Fitting an antibody to a DUF2922 domain-containing protein

The site on this DUF2922 domain-containing protein posed a mixed chemical problem. Its helices and strands placed hydrophobic side chains among charged ones, so a binder had to cover greasy surface without stranding charges away from water.

The target sequence was: MKEWKISFFNKDGVQDSMTISADTCPSIEEAATLVRSKLYPVAAELDEVNLPDTVASPVAKTLKSQHSVEITAITEVA

The starting antibody Fv was: VH: QITLKESGPTLVKPTQTLTLTCTFSGFSLAKTLTLQSWIRQPPGKALEWLASIFTPTVKFYNPSLKSRLTVTKDTSKNQVVLTMTNMDPVDTATYYCARDLGFYPLYWGQGTLVTVSS VL: DIQMTQSPSSLSTSVGDRVTITCRASQDIRNYVAWYQQKPGKAPKLLIYDATRLQSGVASRFSGSGSGTDFTFTISSLQPEDVATYFCQQVYSPSQTFGQGTKLEIK

Structure prediction before any mutation:
């Protein structure tokens, strides 16, 4: 099981991160959904899972456009 | 109403592997992407977080216990499963599963006491 | 890992009194703190999250404050049903940790 660091800018332009465990690199959409869960717990509880991906990275797009939060990197932790 | 129920053995011998299952009702793991957590509490002692799971592949483990823990999610059965290897009497505790609000455990099962003894 | 040092370990006071419980984090954890109430034989109940936010359905006499390393949980006027053990929790890191708890009793 590998560890991955998700790096992102919060709404104030400050660099932040979280570490996860996964065998493969998480997708941008998985990372964005986790960051949303961390920053906006109530909003995350109310949202439905987007099972069909008809728009590439819809959570990541919403985070950037509505909250100015942007995933900047997903890197393997040594 | 959202309910969670822990199931599994209540008595385990030292060195054995514990497997606990959390079954969700009133909430679909397949349709809602939230974190679920396992937390334990030795009698009269503090809560200790064990693991959380977000997707079948994205997980978080307590670093001091990471080598002994596996958490899995089966959305088709609406279940989350914890496996803990090499049980010791110090692992005697009430084990809780939870569905989280963000990263904070919000909906908790009633808990199951697991006793580890000869 | 991030340690949460909770004080006092126990407290005995009267109905109507103001109760204050503190948690200190071993590092800056911003506002990623929750407070829980646990009664004997029951699972914990989430009262406060993000340091200051009251969970839905929780009485307004409960409040939380603080940021960084020092956090305070307050019951403005103690009621008989508030007899319980109270825990803080940090979720700043994925490796969550809980305080040791404060046992609250009524004289």
């Amino acid at each position: 099981m590998k560890e991955w660091k998700i790096s992102f800018f919060n709404k104030d332009g400050v660099q932040d991160s979280m570490t996860i465990s996964a065998d493969t690199c998480p997708s941008i959409e998985e990372a964005a959904t986790l960051v949303r869960s961390k920053l906006y717990p109530v909003a995350a509880e109310l949202d439905e899972v987007n099972l069909p991906d008809t728009v590439a990275s819809p959570v990541a797009k919403t985070l950037k456009s509505q909250h100015s939060v942007e995933i900047t990197a997903i890197t393997e932790v040594a | 109403q959202i309910t969670l129920k822990e199931s599994g053995p209540t008595l385990v011998k030292p060195t054995q592997t514990l497997t606990l299952t959390c079954t969700f009702s009133g909430f679909s793991l397949a349709k809602t992407l939230t974190l679920q957590s396992w937390i334990r509490q030795p009698p009269g002692k503090a809560l200790e977080w064990l693991a959380s799971i977000f997707t079948p592949t994205v997980k978080f483990y307590n670093p001091s216990l990471k080598s002994r823990l596996t958490v899995t999610k089966d959305t088709s059965k609406n279940q989350v499963v914890l496996t803990m290897t090499n049980m010791d009497p110090v692992d005697t505790a009430t084990y809780y599963c939870a569905r989280d609000l963000g990263f904070y455990p919000l909906y908790w099962g009633q808990g199951t006491l697991v006793t580890v003894s000869s | 890992d991030i340690q949460m040092t909770q004080s006092p370990s126990s407290l005995s006071t009267s109905v109507g009194d103001r109760v204050t419980i503190t948690c200190r984090a071993s590092q800056d954890i911003r506002n990623y703190v929750a407070w829980y109430q646990q009664k004997p034989g029951k699972a914990p109940k989430l009262l406060i999250y993000d340091a200051t936010r009251l969970q839905s359905g929780v009485a307004s006499r409960f409040s939380g404050s603080g940021s960084g390393t020092d956090f305070t949980f307050t019951i403005s006027s103690l009621q008989p049903e508030d007899v319980a053990t109270y825990f803080c929790q940090q979720v700043y890191s994925p490796s969550q940790t809980f305080g040791q708890g404060t046992k609250l009793e009524i004289k």

Residues were numbered sequentially along each chain. All structures and outcomes were computed predictions, untested in the laboratory. Each candidate was built on the best design so far, called the baseline, and compared with it.

The first candidate carried heavy-chain K31T+V58Y. K31 had made a backbone hydrogen bond with target V49, and V58 had rested against target I20. Predicted binding was far weaker, and no reliable binding arrangement emerged. Tyrosine may have been too bulky, although neither mutation was tested alone.

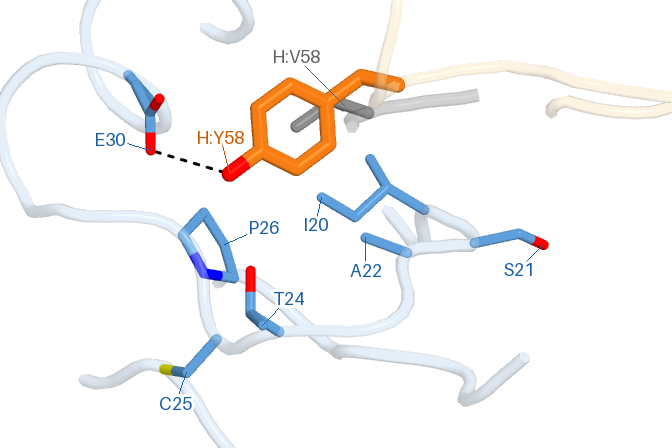
Heavy-chain V58Y, with the old side chain gray, the new one orange, and target residues including I20, P26 and E30 blue. The close-ups each come from a single predicted structure, whose polar contacts are dashed; some don't hold up in repeat predictions, and the text doesn't count them.

Heavy-chain Q36D changed a residue with no steady target contact. Predicted binding fell sharply, and the antibody could no longer be placed with confidence. The contacts offered no explanation, though the added charge might have disturbed the antibody's own structure.

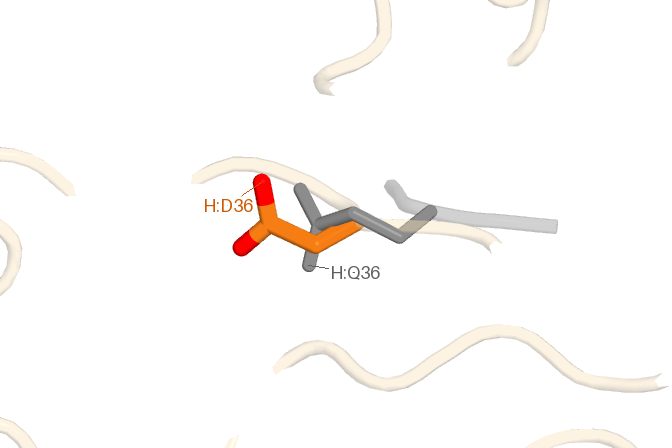
Heavy-chain Q36D, with no target residue close enough to draw.

Light-chain P94T replaced a proline that lay against target T19. This gave stronger predicted binding and became the baseline. Threonine only grazed T19, while heavy-chain F54 gained contact with target E30. Removing the rigid proline perhaps let the interface settle differently.

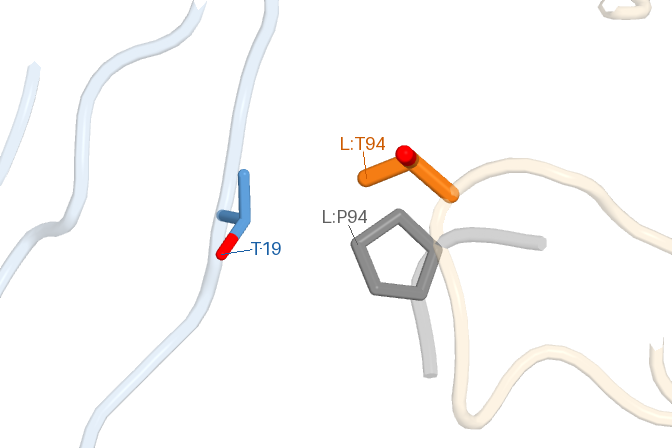
Light-chain P94T beside target T19.

Heavy-chain G102E+F103L altered the CDR-H3 loop, where G102 had brushed target S37 and P41, and F103 had pressed against target M18, S37 and K38. Predicted binding was much weaker. The antibody docked differently, with E102 forming a salt bridge to target K5 and touching T75, and L103 meeting target Q15. Either mutation could have spoiled the original fit.

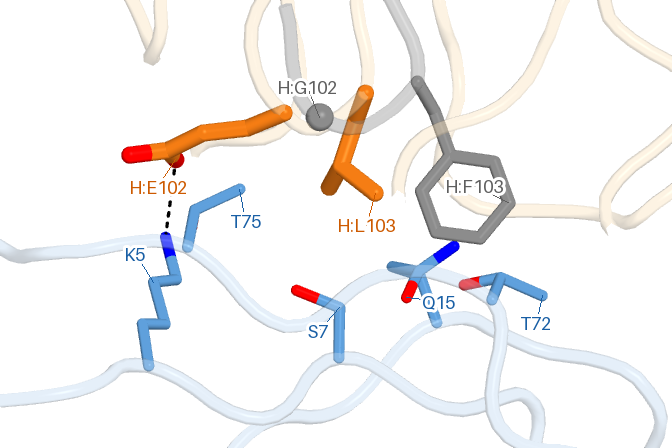
Heavy-chain G102E+F103L near target K5, Q15 and T75, with the old binder laid onto the new pose.

Heavy-chain F60Y added a hydroxyl to a ring that touched target I20 and L34. The result was far weaker predicted binding. Tyrosine lay against target S21 instead, suggesting that its polar tip suited the hydrophobic patch poorly.

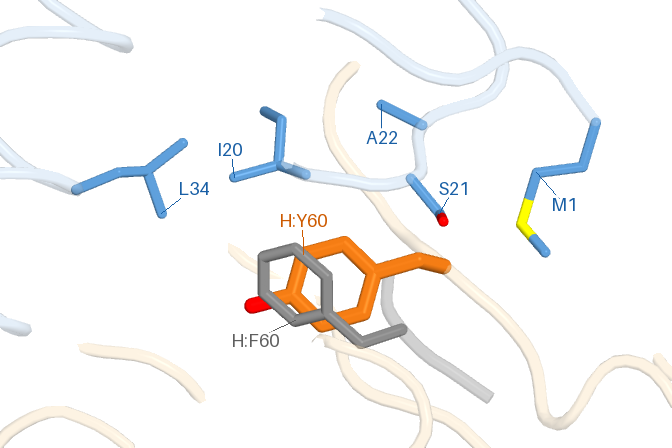
Heavy-chain F60Y near target I20, S21 and L34.

Heavy-chain Q36E + light-chain T94P changed the glutamine that lacked steady target contact and the threonine that grazed target T19. Predicted binding weakened greatly. E36 found no partner, and proline only skimmed T19. Undoing the earlier gain probably contributed, but both acids tried at position 36 had now accompanied large losses.

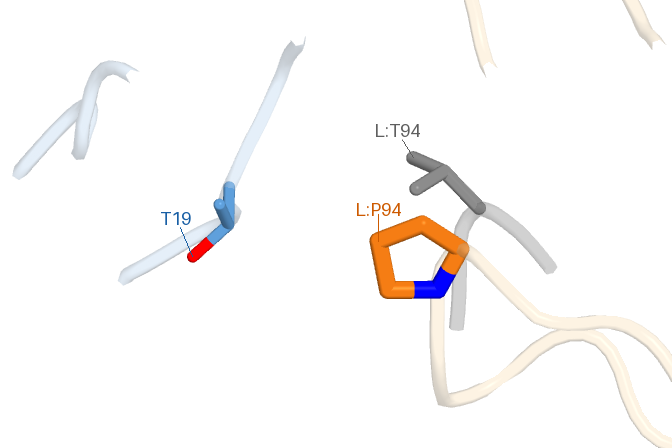
Light-chain T94P beside target T19.

Next came heavy-chain V58W+F103T. V58 had lightly touched target residues including I20, P26 and L34, while F103 had covered target M18, S37 and K38. Binding was predicted to be far weaker, with no dependable docking. Crowding at position 58 and loss of the ring at 103 were both plausible causes.

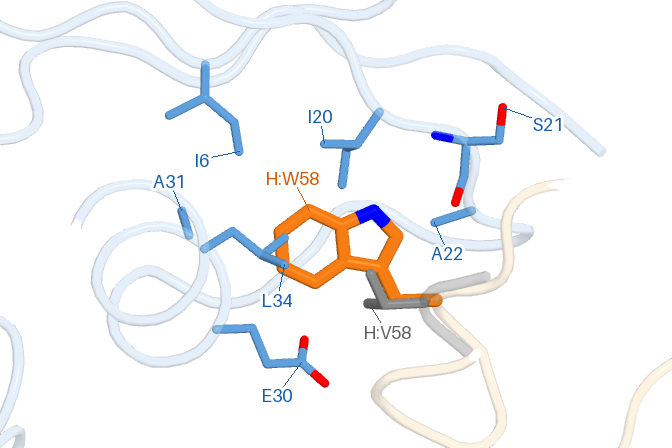
Heavy-chain V58W near target I20, E30 and L34, with the variant laid onto the earlier design's pose.

Heavy-chain T55S removed a methyl group from a residue that leaned on target E30 and hydrogen-bonded to it. Predicted binding was about the same, so the baseline stayed. Serine kept the hydrogen bond, which apparently mattered more than the packing lost there and between heavy-chain F60 and target L34.

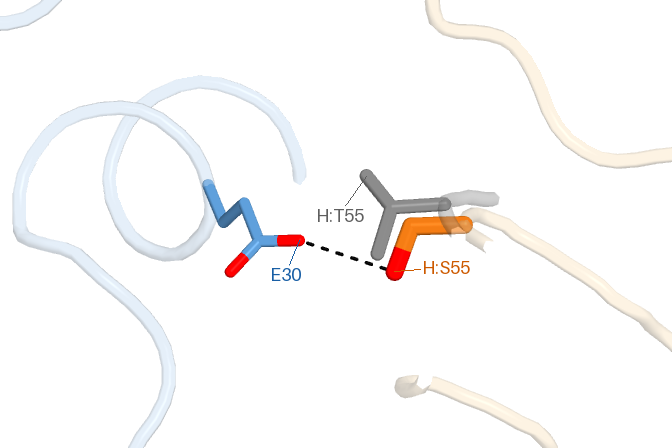
Heavy-chain T55S beside target E30.

Heavy-chain G102S gave a side chain to the glycine that skimmed target S37 and P41. Predicted binding dropped steeply. Serine contacted both and hydrogen-bonded to the S37 backbone, but light-chain Y49 lost contact with target V42. Even a small side chain may have shifted the loop against the helix.

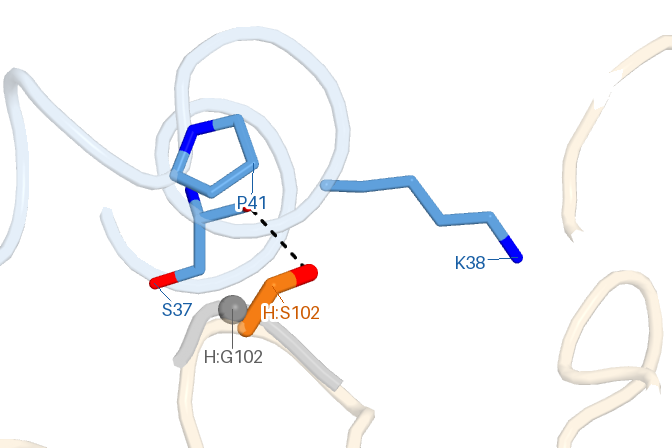
Heavy-chain G102S near target S37, K38 and P41.

Heavy-chain L106K + light-chain Y92D introduced opposite charges. L106 had scarcely reached target E45, and Y92 had hydrogen-bonded through its backbone to target K38. The pair strengthened predicted binding and was carried forward. K106 formed a salt bridge with E45, and D92 kept the backbone bond. Heavy-chain Y61 gained contact with target S21, heavy-chain F54 lost target E30, and light-chain R30 came near the similarly charged K38. Better charge matching probably helped, though the mutations' shares could not be separated.

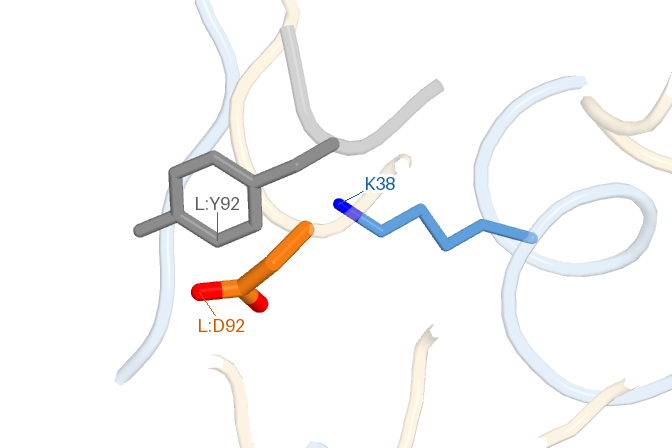
Light-chain Y92D beside target K38.

Heavy-chain F60Y was then tried on this baseline, where F60 still touched target I20 and L34. Predicted binding came out weaker. Tyrosine kept I20 but not L34, heavy-chain Y61 left target S21, and heavy-chain F54 regained target E30. The hydroxyl again seemed a poor fit.

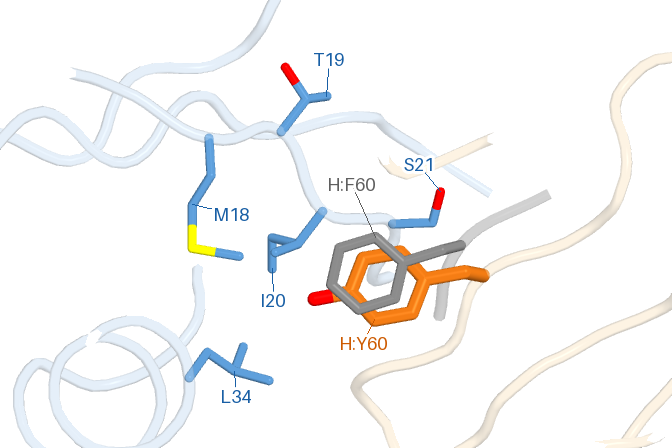
Heavy-chain F60Y near target M18, I20 and L34.

Heavy-chain F60L+D100N changed the same phenylalanine on target I20 and L34, along with an aspartate lacking steady target contact. Predicted binding grew stronger, making this the baseline. L60 held only I20, and N100 had no steady target partner. Elsewhere, heavy-chain V58 settled against target P26, and light-chain D92 formed a salt bridge with target K38. Either the smaller side chain or the removed charge could have allowed this adjustment. Since leucine also gave up L34, that loss alone was unlikely to explain tyrosine's results.

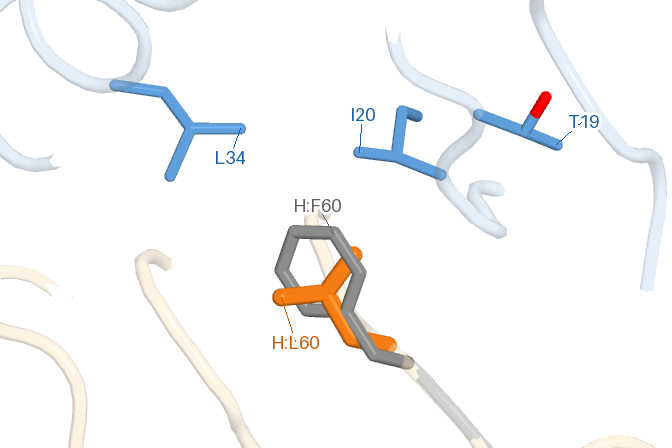
Heavy-chain F60L near target T19, I20 and L34.

Heavy-chain L101I+Y107L replaced a leucine lying on target P41 and E45 and a tyrosine hydrogen-bonded to E45. Predicted binding hardly moved, and the pair was not kept. Isoleucine preserved both contacts, while L107 made no steady ones. The hydrogen bond appeared dispensable, perhaps because heavy-chain K106 already engaged E45.

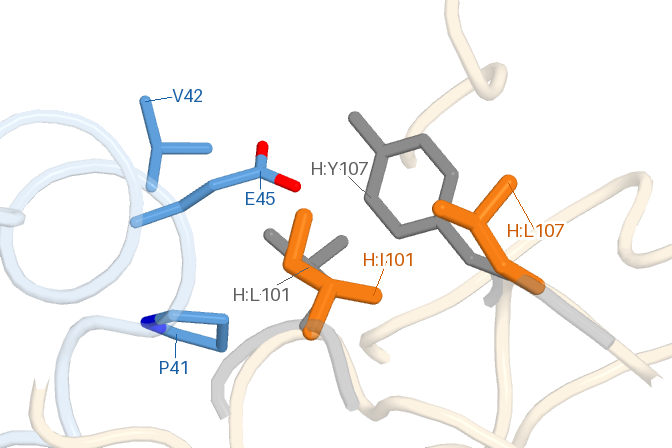
Heavy-chain L101I+Y107L near target P41, V42 and E45.

Light-chain S95A changed a serine without steady target contact. With predicted binding essentially unchanged, the baseline stood. Alanine likewise found no partner, and heavy-chain Y107 lost its hydrogen bond to target E45, again suggesting that the bond contributed little.

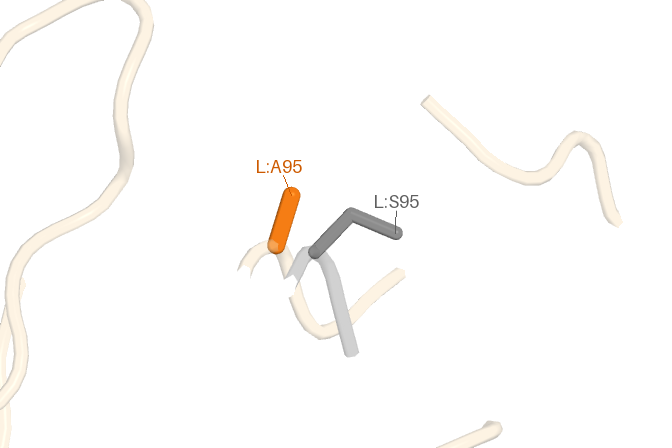
Light-chain S95A, with no target residue close enough to draw.

Heavy-chain F54Q replaced a ring resting on target T33 and L34. Predicted binding stayed level, so phenylalanine remained. Glutamine kept both contacts and hydrogen-bonded to the backbone of target E30 and L34, while heavy-chain T32 gained a hydrogen bond to target E48. These gains may have been offset as heavy-chain V58 and F103 lost contact with target P26 and M18, respectively.

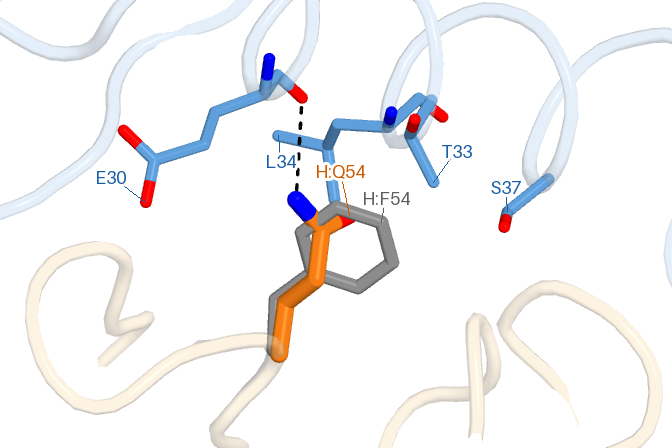
Heavy-chain F54Q near target E30, T33, L34 and S37.

The best design combined heavy-chain F60L+D100N+L106K with light-chain Y92D+P94T, and its predicted binding was far stronger than the starting antibody's.

Its sequence was: VH: QITLKESGPTLVKPTQTLTLTCTFSGFSLAKTLTLQSWIRQPPGKALEWLASIFTPTVKLYNPSLKSRLTVTKDTSKNQVVLTMTNMDPVDTATYYCARNLGFYPKYWGQGTLVTVSS VL: DIQMTQSPSSLSTSVGDRVTITCRASQDIRNYVAWYQQKPGKAPKLLIYDATRLQSGVASRFSGSGSGTDFTFTISSLQPEDVATYFCQQVDSTSQTFGQGTKLEIK

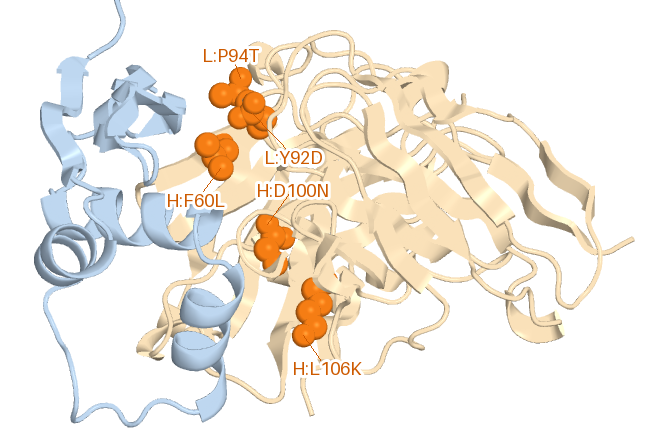
The final complex, with the target pale blue, the binder pale orange, and side chains changed from the start as orange spheres.

Overall, the predictions favored a hydrophobic center bordered by matched charges. Heavy-chain V58 and L60 covered target I20, heavy-chain F103 spanned target M18, L34, S37 and K38, and leucine or isoleucine at heavy-chain 101 met target P41. Around them, heavy-chain K66, R99 and K106 paired with target E3, E48 and E45, while light-chain R30 and D92 paired with target D16 and K38. Threonine was preferred to proline at light-chain 94. Heavy-chain 55 accepted either small hydroxyl side chain, and 54 accepted phenylalanine or glutamine.

On the heavy chain, the predictions argued against an acid at 36, tyrosine at 60 and replacing glycine at 102. Large aromatics at 58 and removal of the ring at 103 also looked unfavorable, though that evidence came only from paired mutations.